# A nanobody against a sulfotransferase family protein

The target is a sulfotransferase family protein from unclassified Anaerolineaceae: MTSLRSVMKRLLGGNTFITVVSGLPRSGTSMMMSALRAGGMPLLVDGIREADANNPKGYFEYERVKKLPVGDTEWLKSAEGKALKIISALLEYLPDANQYRVIFMERDIDEILKSQKRMLARSGTKKDDAVSDEDMRRYFQAHLEEVHSLLEARDWLKVTYVSYNDILRNPVREFQRVAKFLEGRVEPALMTAVVDPTLYREKINGDR

The starting nanobody, numbered sequentially along its chain: EVQLVESGGGLVQAGGSLRLSCVASGIINPDNYMAWYRQPPGNERDWVATIDILSIDEADSVKGRFTVSRDNAKNTLYLQMNSLEPEDTATYYCWDDSTKIWGQGTLVTVSS

Folding the sequences together gives this model.
Amino acid sequence: MTSLRSVMKRLLGGNTFITVVSGLPRSGTSMMMSALRAGGMPLLVDGIREADANNPKGYFEYERVKKLPVGDTEWLKSAEGKALKIISALLEYLPDANQYRVIFMERDIDEILKSQKRMLARSGTKKDDAVSDEDMRRYFQAHLEEVHSLLEARDWLKVTYVSYNDILRNPVREFQRVAKFLEGRVEPALMTAVVDPTLYREKINGDR
Amino acid sequence: EVQLVESGGGLVQAGGSLRLSCVASGIINPDNYMAWYRQPPGNERDWVATIDILSIDEADSVKGRFTVSRDNAKNTLYLQMNSLEPEDTATYYCWDDSTKIWGQGTLVTVSS
Repeated sequence: MTSLRSVMKRLLGGNTFITVVSGLPRSGTSMMMSALRAGGMPLLVDGIREADANNPKGYFEYERVKKLPVGDTEWLKSAEGKALKIISALLEYLPDANQYRVIFMERDIDEILKSQKRMLARSGTKKDDAVSDEDMRRYFQAHLEEVHSLLEARDWLKVTYVSYNDILRNPVREFQRVAKFLEGRVEPALMTAVVDPTLYREKINGDR
Repeated sequence: EVQLVESGGGLVQAGGSLRLSCVASGIINPDNYMAWYRQPPGNERDWVATIDILSIDEADSVKGRFTVSRDNAKNTLYLQMNSLEPEDTATYYCWDDSTKIWGQGTLVTVSS
């Protein structure tokens, strides 16, 4: 019965959907949020902060998403026609009362781990609990498999997977594909202008 | 089955500190997404802090004052609370995403 309500909303509501940018941390979700904004997509955020090599938290964040596990979902209606960032662990809590277009950012897990380590070392933040790189890789591979399975099984979550590296290599093609996925709600030429591989490397200090 | 037990709550004066513990009594994956939530009297349960293998994040209202951490050897999640304010008065709950289990909560009362 819940699924029927979801189907009826899609048929009657037409193009009303919530755009969700998701993925692992350091997979390019903030880059995608910035590109969507440049392409004319309204964002649901608490605030937009300038990028800081030493403080990546809170950029393009909407804190209320952290309450999804406790059933705080009514606000999602106000996200229709907008984009917000939701980490991959929270996607399972998106109710079928809304329609979602998920842009799931992907990046090589080893590159993510290297990027995280560089960021922590630069900020002086200590992590403890010696979790080996091998254990972390296994955890993320298993987690991504579960998330991918969930995204494919839920028809209220339409998904496209976007490689961080493919954007860097061919941003024109990738952002045209994203714009099509969003039914022309964004201008891909304006999105492309935000992503310059040279500026990205200089800003993140050679995140290779 | 897996149970989460919070402890360390109590009455404290504003400006004081408390350290909450959440001990798992079964097997959980220590690399999983875990979080602290709190429920002020008469209000909804609200997010406080999250930890997973890649990241730590805290609510803006507690950033700089609260620190989440975990000790995998002790199967324990911690919340260090400093510079406590009366607005921090709440029952604090530990949550584990992989098992979908909540603890029973520990009460923190901050007096002015």

All structures and effects on binding described here are computed, not measured.

## CDR1 and the tip of CDR2

The first design pairs the CDR1 mutations D31->L and Y33->W, and it ranks better than the start. Binder L31 rests against the target's Y139, as the aspartate did, but without a charge. At position 33, tyrosine touched target I87, A89 and L90, whereas tryptophan lies against P69 and L90. Its broader ring plausibly suits that nonpolar surface, though either mutation could supply the gain. This design becomes the reference.

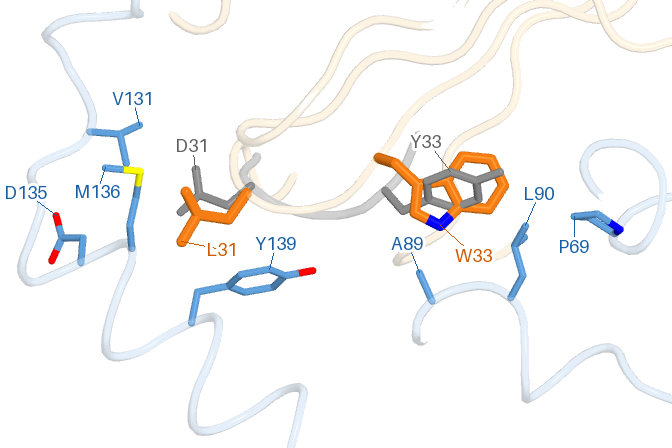
Y33->W and D31->L near target P69, L90 and Y139, with old side chains gray, new ones orange and target residues blue. Dashes in these pictures mark polar contacts in a single prediction; the text follows the consensus of the predictions, so the two can differ.

Three CDR2 mutations, I53->M, S55->D and A59->Y, are together predicted to weaken binding greatly. Binder I53 nestled among the target's V131, M136 and F140, but the more flexible methionine finds no lasting partner. D55 and Y59 also give up their predecessors' light contacts with target Q116 and E63. Vacating the hydrophobic patch is a likely cost, and the reference is unchanged.

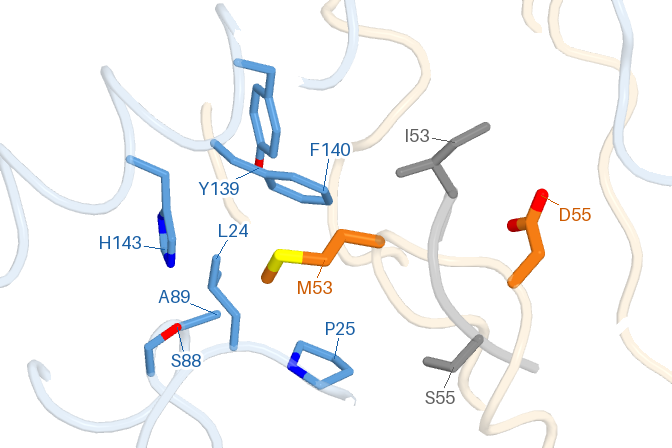
I53->M and S55->D, with target residues including P25, Y139 and F140.

## CDR3 and the target's E92 and Y93

With A59->N in CDR2 and K100->H in CDR3, the design ranks far worse. Binder N59 gains a hydrogen bond to target E63, and H100 hydrogen-bonds to target E92 and Y93. However, lysine already bonded to Y93 and also formed a salt bridge with E92. Histidine is shorter and mostly uncharged, so the missing ion pair may outweigh the new bond. Neither mutation is kept.

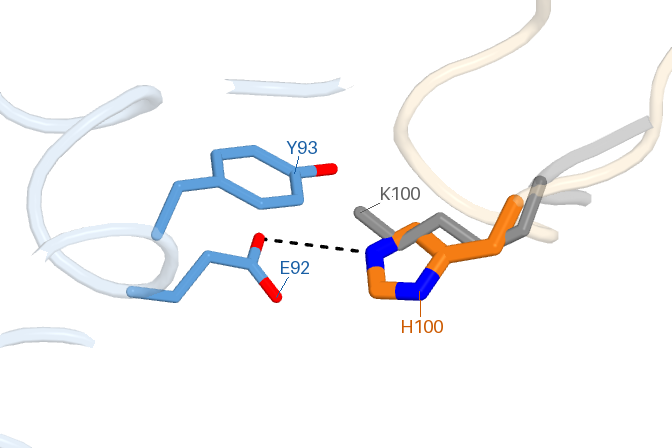
K100->H beside target E92 and Y93.

Placing valine in both CDR1 and CDR3, through W33->V and K100->V, is predicted to weaken binding sharply. The small V33 touches target I87 and A89 instead of P69 and L90. V100 can form neither the salt bridge to target E92 nor the hydrogen bond to Y93. Aromatic bulk and polar pairing disappear together, so their costs cannot be separated, and the reference stands.

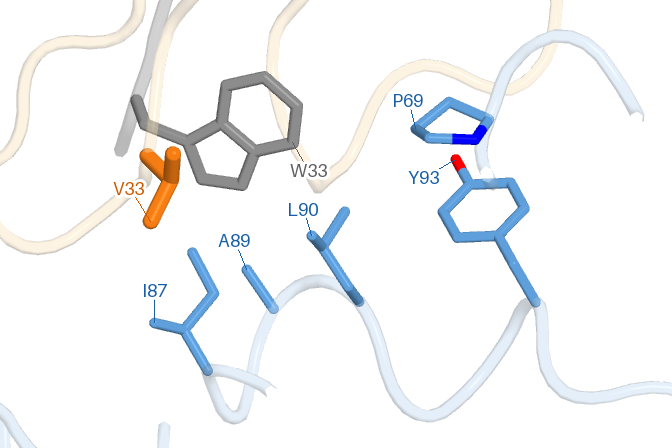
W33->V with target P69, I87, A89, L90 and Y93.

## The target surface around Q116 and Y139

The pair L54->N in CDR2 and D97->F in CDR3 ranks worse and is set aside. Binder L54 lay against target P25, Q116 and F140, with a backbone hydrogen bond to Q116. The polar asparagine trades all this for contact with L120. F97 removes a negative charge near target E92 and reaches A89 and L90, but cannot hydrogen-bond to Y93. Meanwhile, binder W33 leaves P69 and L90, suggesting that the two rings compete for space.

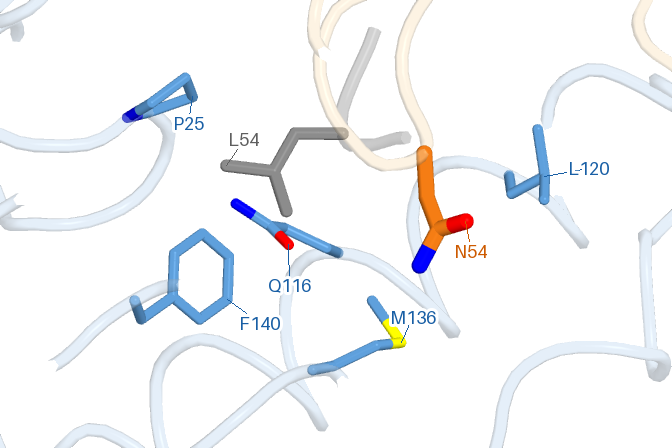
L54->N with target P25, Q116, L120, M136 and F140.

Combining I53->P and L54->F in CDR2 with W95->P in CDR3 brings a large predicted weakening of binding. F54 still fits against target P25, Q116 and F140 and adds I112. P53 takes over the backbone bond to Q116 but retains only M136 of its hydrophobic partners. P95 loses a faint contact with target Y93, and the binder's D97–Y93 and K100–E92 links to the target vanish. Proline may distort the base of CDR3. The reference stays.

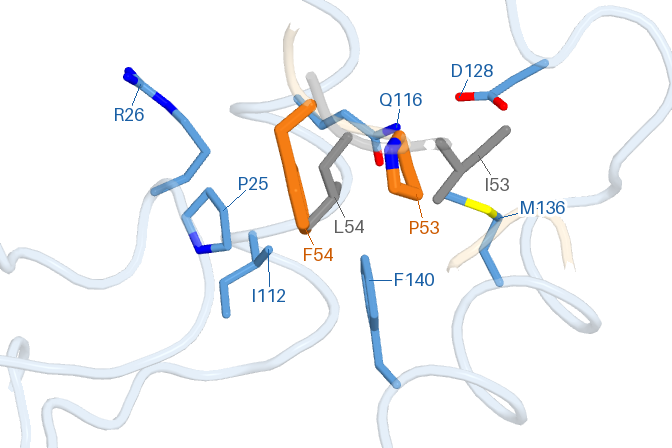
L54->F and I53->P among target P25, I112, Q116, M136 and F140.

Next, N29->I and N32->V make CDR1 more hydrophobic, and the design ranks worse. Both new side chains settle against target Y139, which the asparagines hardly engaged. But the nanobody sits differently: its L31 leaves Y139, and its W33 exchanges target P69 and L90 for A89. The new contacts seem to displace existing ones, and the mutations are dropped.

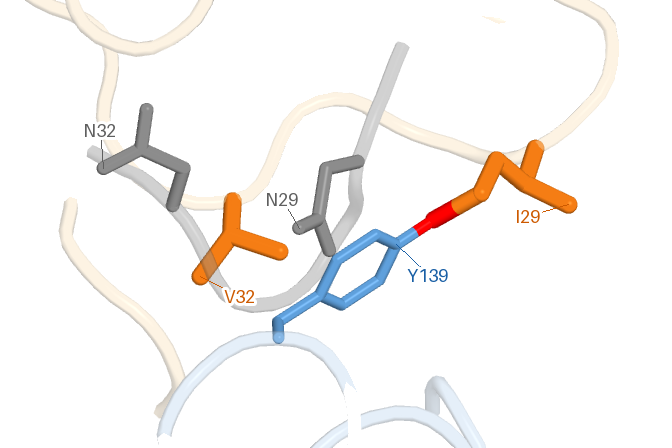
N29->I and N32->V beside target Y139, with the old binder laid onto the new pose.

A design carrying L31->F and W33->H in CDR1 and L54->N in CDR2 ranks far below the reference. F31 spreads beyond target Y139 to V131 and M136, but the smaller, more polar H33 loses hold of P69 and L90. N54 hydrogen-bonds to target Q116 while abandoning P25 and F140. The extra contact at position 31 apparently cannot offset these hydrophobic losses, and nothing is retained.

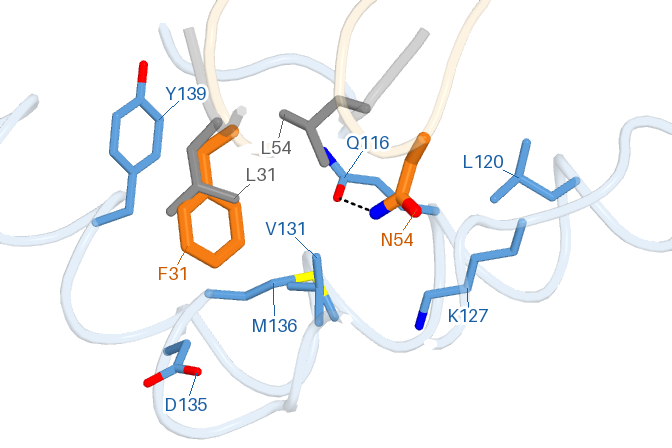
L54->N and L31->F with target residues including Q116, V131, M136 and Y139.

Together, L31->G and N32->T in CDR1 and L54->I in CDR2 are predicted to strengthen binding. G31 only grazes target Y139, and T32, like the asparagine, has no persistent partner. I54 preserves leucine's contacts with target P25, Q116 and F140, including the backbone bond. Binder I53 now also reaches Y139, perhaps using room freed at position 31, though no single mutation can be credited. All three enter the new reference.

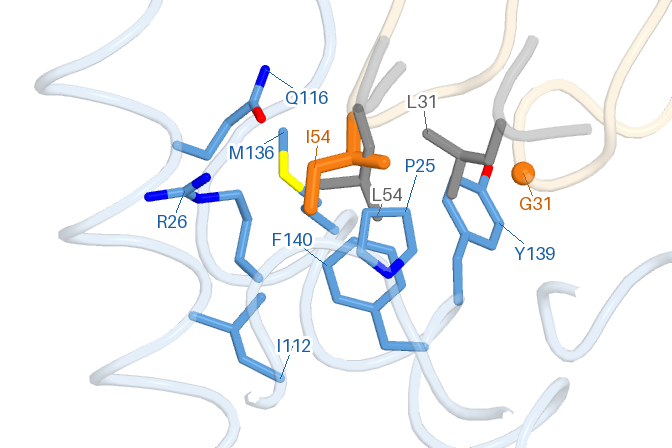
L54->I and L31->G with target residues including P25, Q116, Y139 and F140.

## The flanks of the three loops

Introducing two aromatic rings, I51->W in CDR2 and D97->F in CDR3, gives a design that ranks worse. W51 meets target K127, where isoleucine brushed K126. F97 again swaps the hydrogen bond to target Y93 for contact with A89 and L90. The nanobody moves, separating its W33 from P69 and its I53 from Y139, and breaking the backbone bond between its I54 and Q116. The added bulk may be hard to accommodate, and the reference holds.

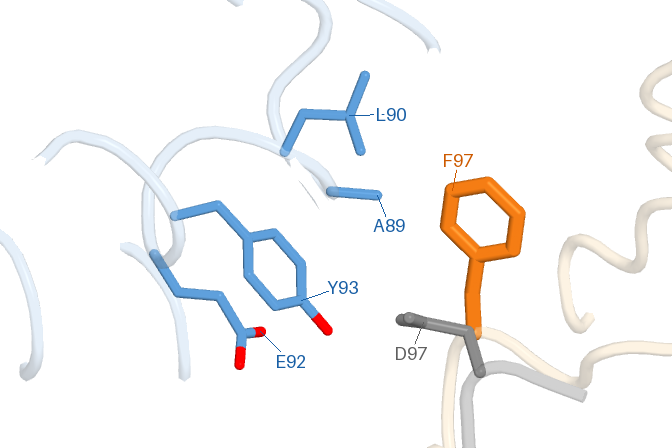
D97->F beside target A89, L90, E92 and Y93.

Predicted binding weakens greatly with P30->E in CDR1 and W95->Q in CDR3. Proline rested on target Y139, whereas glutamate brings a charge against the nonpolar V131. Q95, like the tryptophan, only skims the target, yet binder W33 loses target P69 and binder I53 loses V131 and Y139. P30 and W95 may therefore help shape the binding surface, and both stay in place.

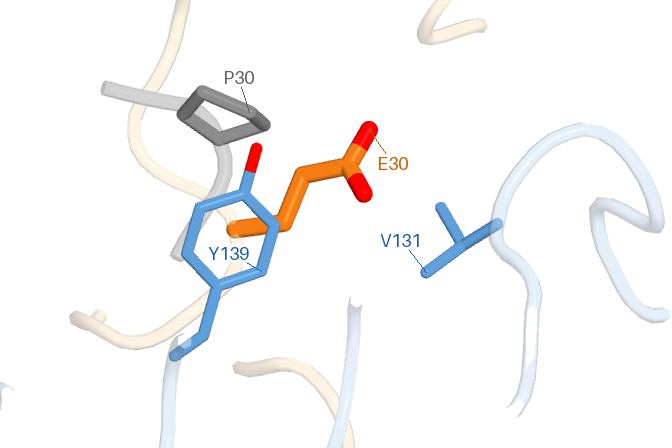
P30->E near target V131 and Y139.

One mutation in each loop, G31->D, I51->A and D97->I, yields a far worse ranking. D31 contacts target Y139, while A51 no longer reaches K126. I97, like phenylalanine before it, touches target A89 and L90 at the expense of the Y93 hydrogen bond. The binder reorients, its W33 leaving P69 and its I53 leaving V131 and Y139. Removing the repulsion from target E92 apparently does not repay these losses, and the design is discarded.

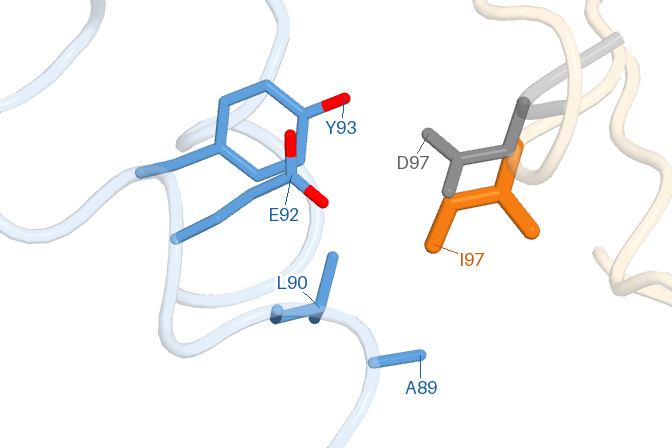
D97->I with target A89, L90, E92 and Y93.

## CDR2 and the target's P25 and Q116

With N29->S in CDR1 and I53->V and I54->F in CDR2, predicted binding is essentially unchanged. S29 gives up a marginal contact with target Y139, and the shorter V53 keeps only M136. F54 lies against target L24, P25 and F140 and maintains the backbone bond to Q116. The larger residue may compensate for its smaller neighbor, and phenylalanine here is evidently tolerable in some combinations. The reference remains the same.

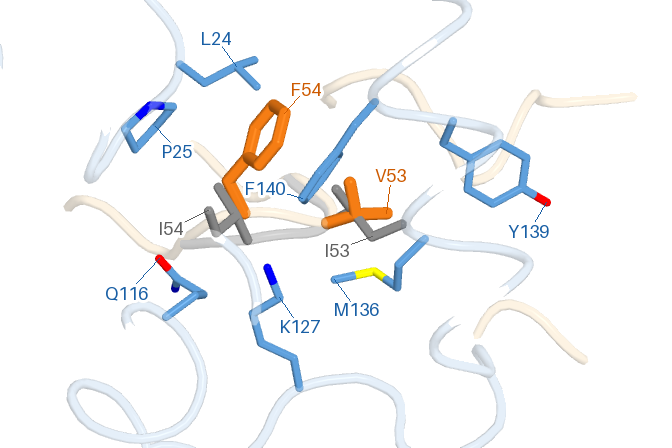
I54->F and I53->V with target residues including L24, P25, Q116, M136 and F140.

The combination of G31->D in CDR1 with S55->T and I56->L in CDR2 ranks worse. D31 leans on target Y139, T55 meets P25 where serine grazed Q116, and L56 meets T125 where isoleucine grazed K126. These fuller contacts do not explain the decline. Placing a carboxylate against Y139 might be costly, but that mutation is never tested alone. The design is not adopted.

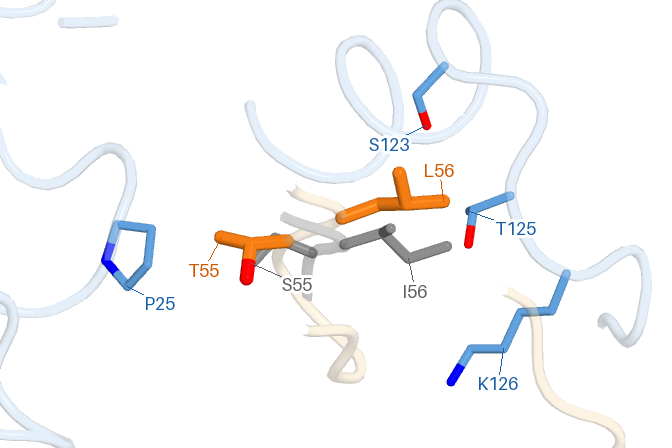
S55->T and I56->L near target P25, S123, T125 and K126.

N29->H in CDR1, joined by I54->T and A59->Y in CDR2, is predicted to weaken binding markedly. H29 gains contact with target M136 and Y139, while Y59 again finds no partner. T54 touches target Q116 and M119 but loses P25, F140 and the backbone bond. As the nanobody repositions, its I53 leaves V131 and Y139. Threonine shares isoleucine's branching, so its smaller size and polarity may be the difficulty. The reference is retained.

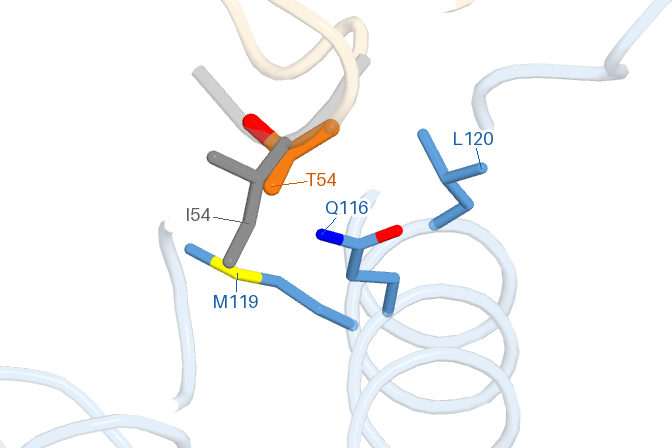
I54->T with target Q116, M119 and L120, the old binder laid onto the new pose.

## What the target asks of a binder

The best design overall carries D31->G, N32->T, Y33->W and L54->I. It ranks far better than the start, and its interface is predicted with confidence.

Its sequence is: EVQLVESGGGLVQAGGSLRLSCVASGIINPGTWMAWYRQPPGNERDWVATIDIISIDEADSVKGRFTVSRDNAKNTLYLQMNSLEPEDTATYYCWDDSTKIWGQGTLVTVSS

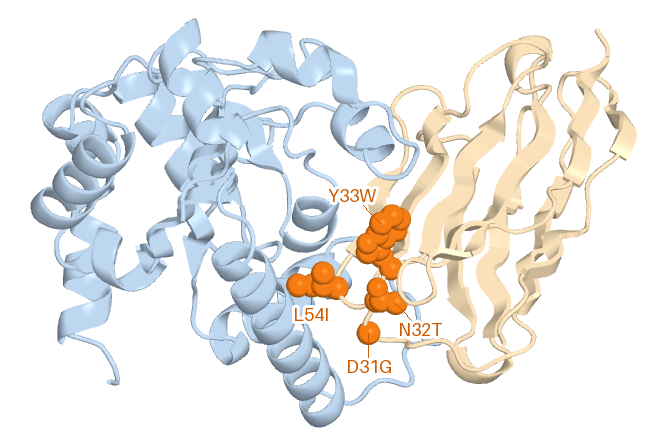
The final complex, with the target pale blue, the binder pale orange and side chains that differ from the start as orange spheres.

The predictions favor hydrophobic side chains at the CDR2 tip: isoleucine at binder position 53 against target V131, M136, Y139 and F140, and isoleucine at 54 against P25, Q116 and F140, with a backbone bond to Q116. In CDR1 they favor tryptophan at 33 over target P69 and L90, proline at 30 against Y139, and a minimal residue at 31. In CDR3, binder K100 supplies a positive charge for target E92, and both it and D97 hydrogen-bond to Y93.

Residues that are never mutated complete the modelled interface. Binder D46 and D57 form salt bridges with target K67 and K66, Y37 and W102 cover V70, W47 lies against E63 and K66, and D60 makes a backbone hydrogen bond to E63.

Because mutations always come in groups, the cautions are inferences. The predictions disfavor designs with small polar residues at 54, valine or histidine at 33, hydrophobic residues at 97, or replacements for K100, W95, I51 or A59. New contacts are worth little when they pull W33 and the CDR2 tip off their hydrophobic patches.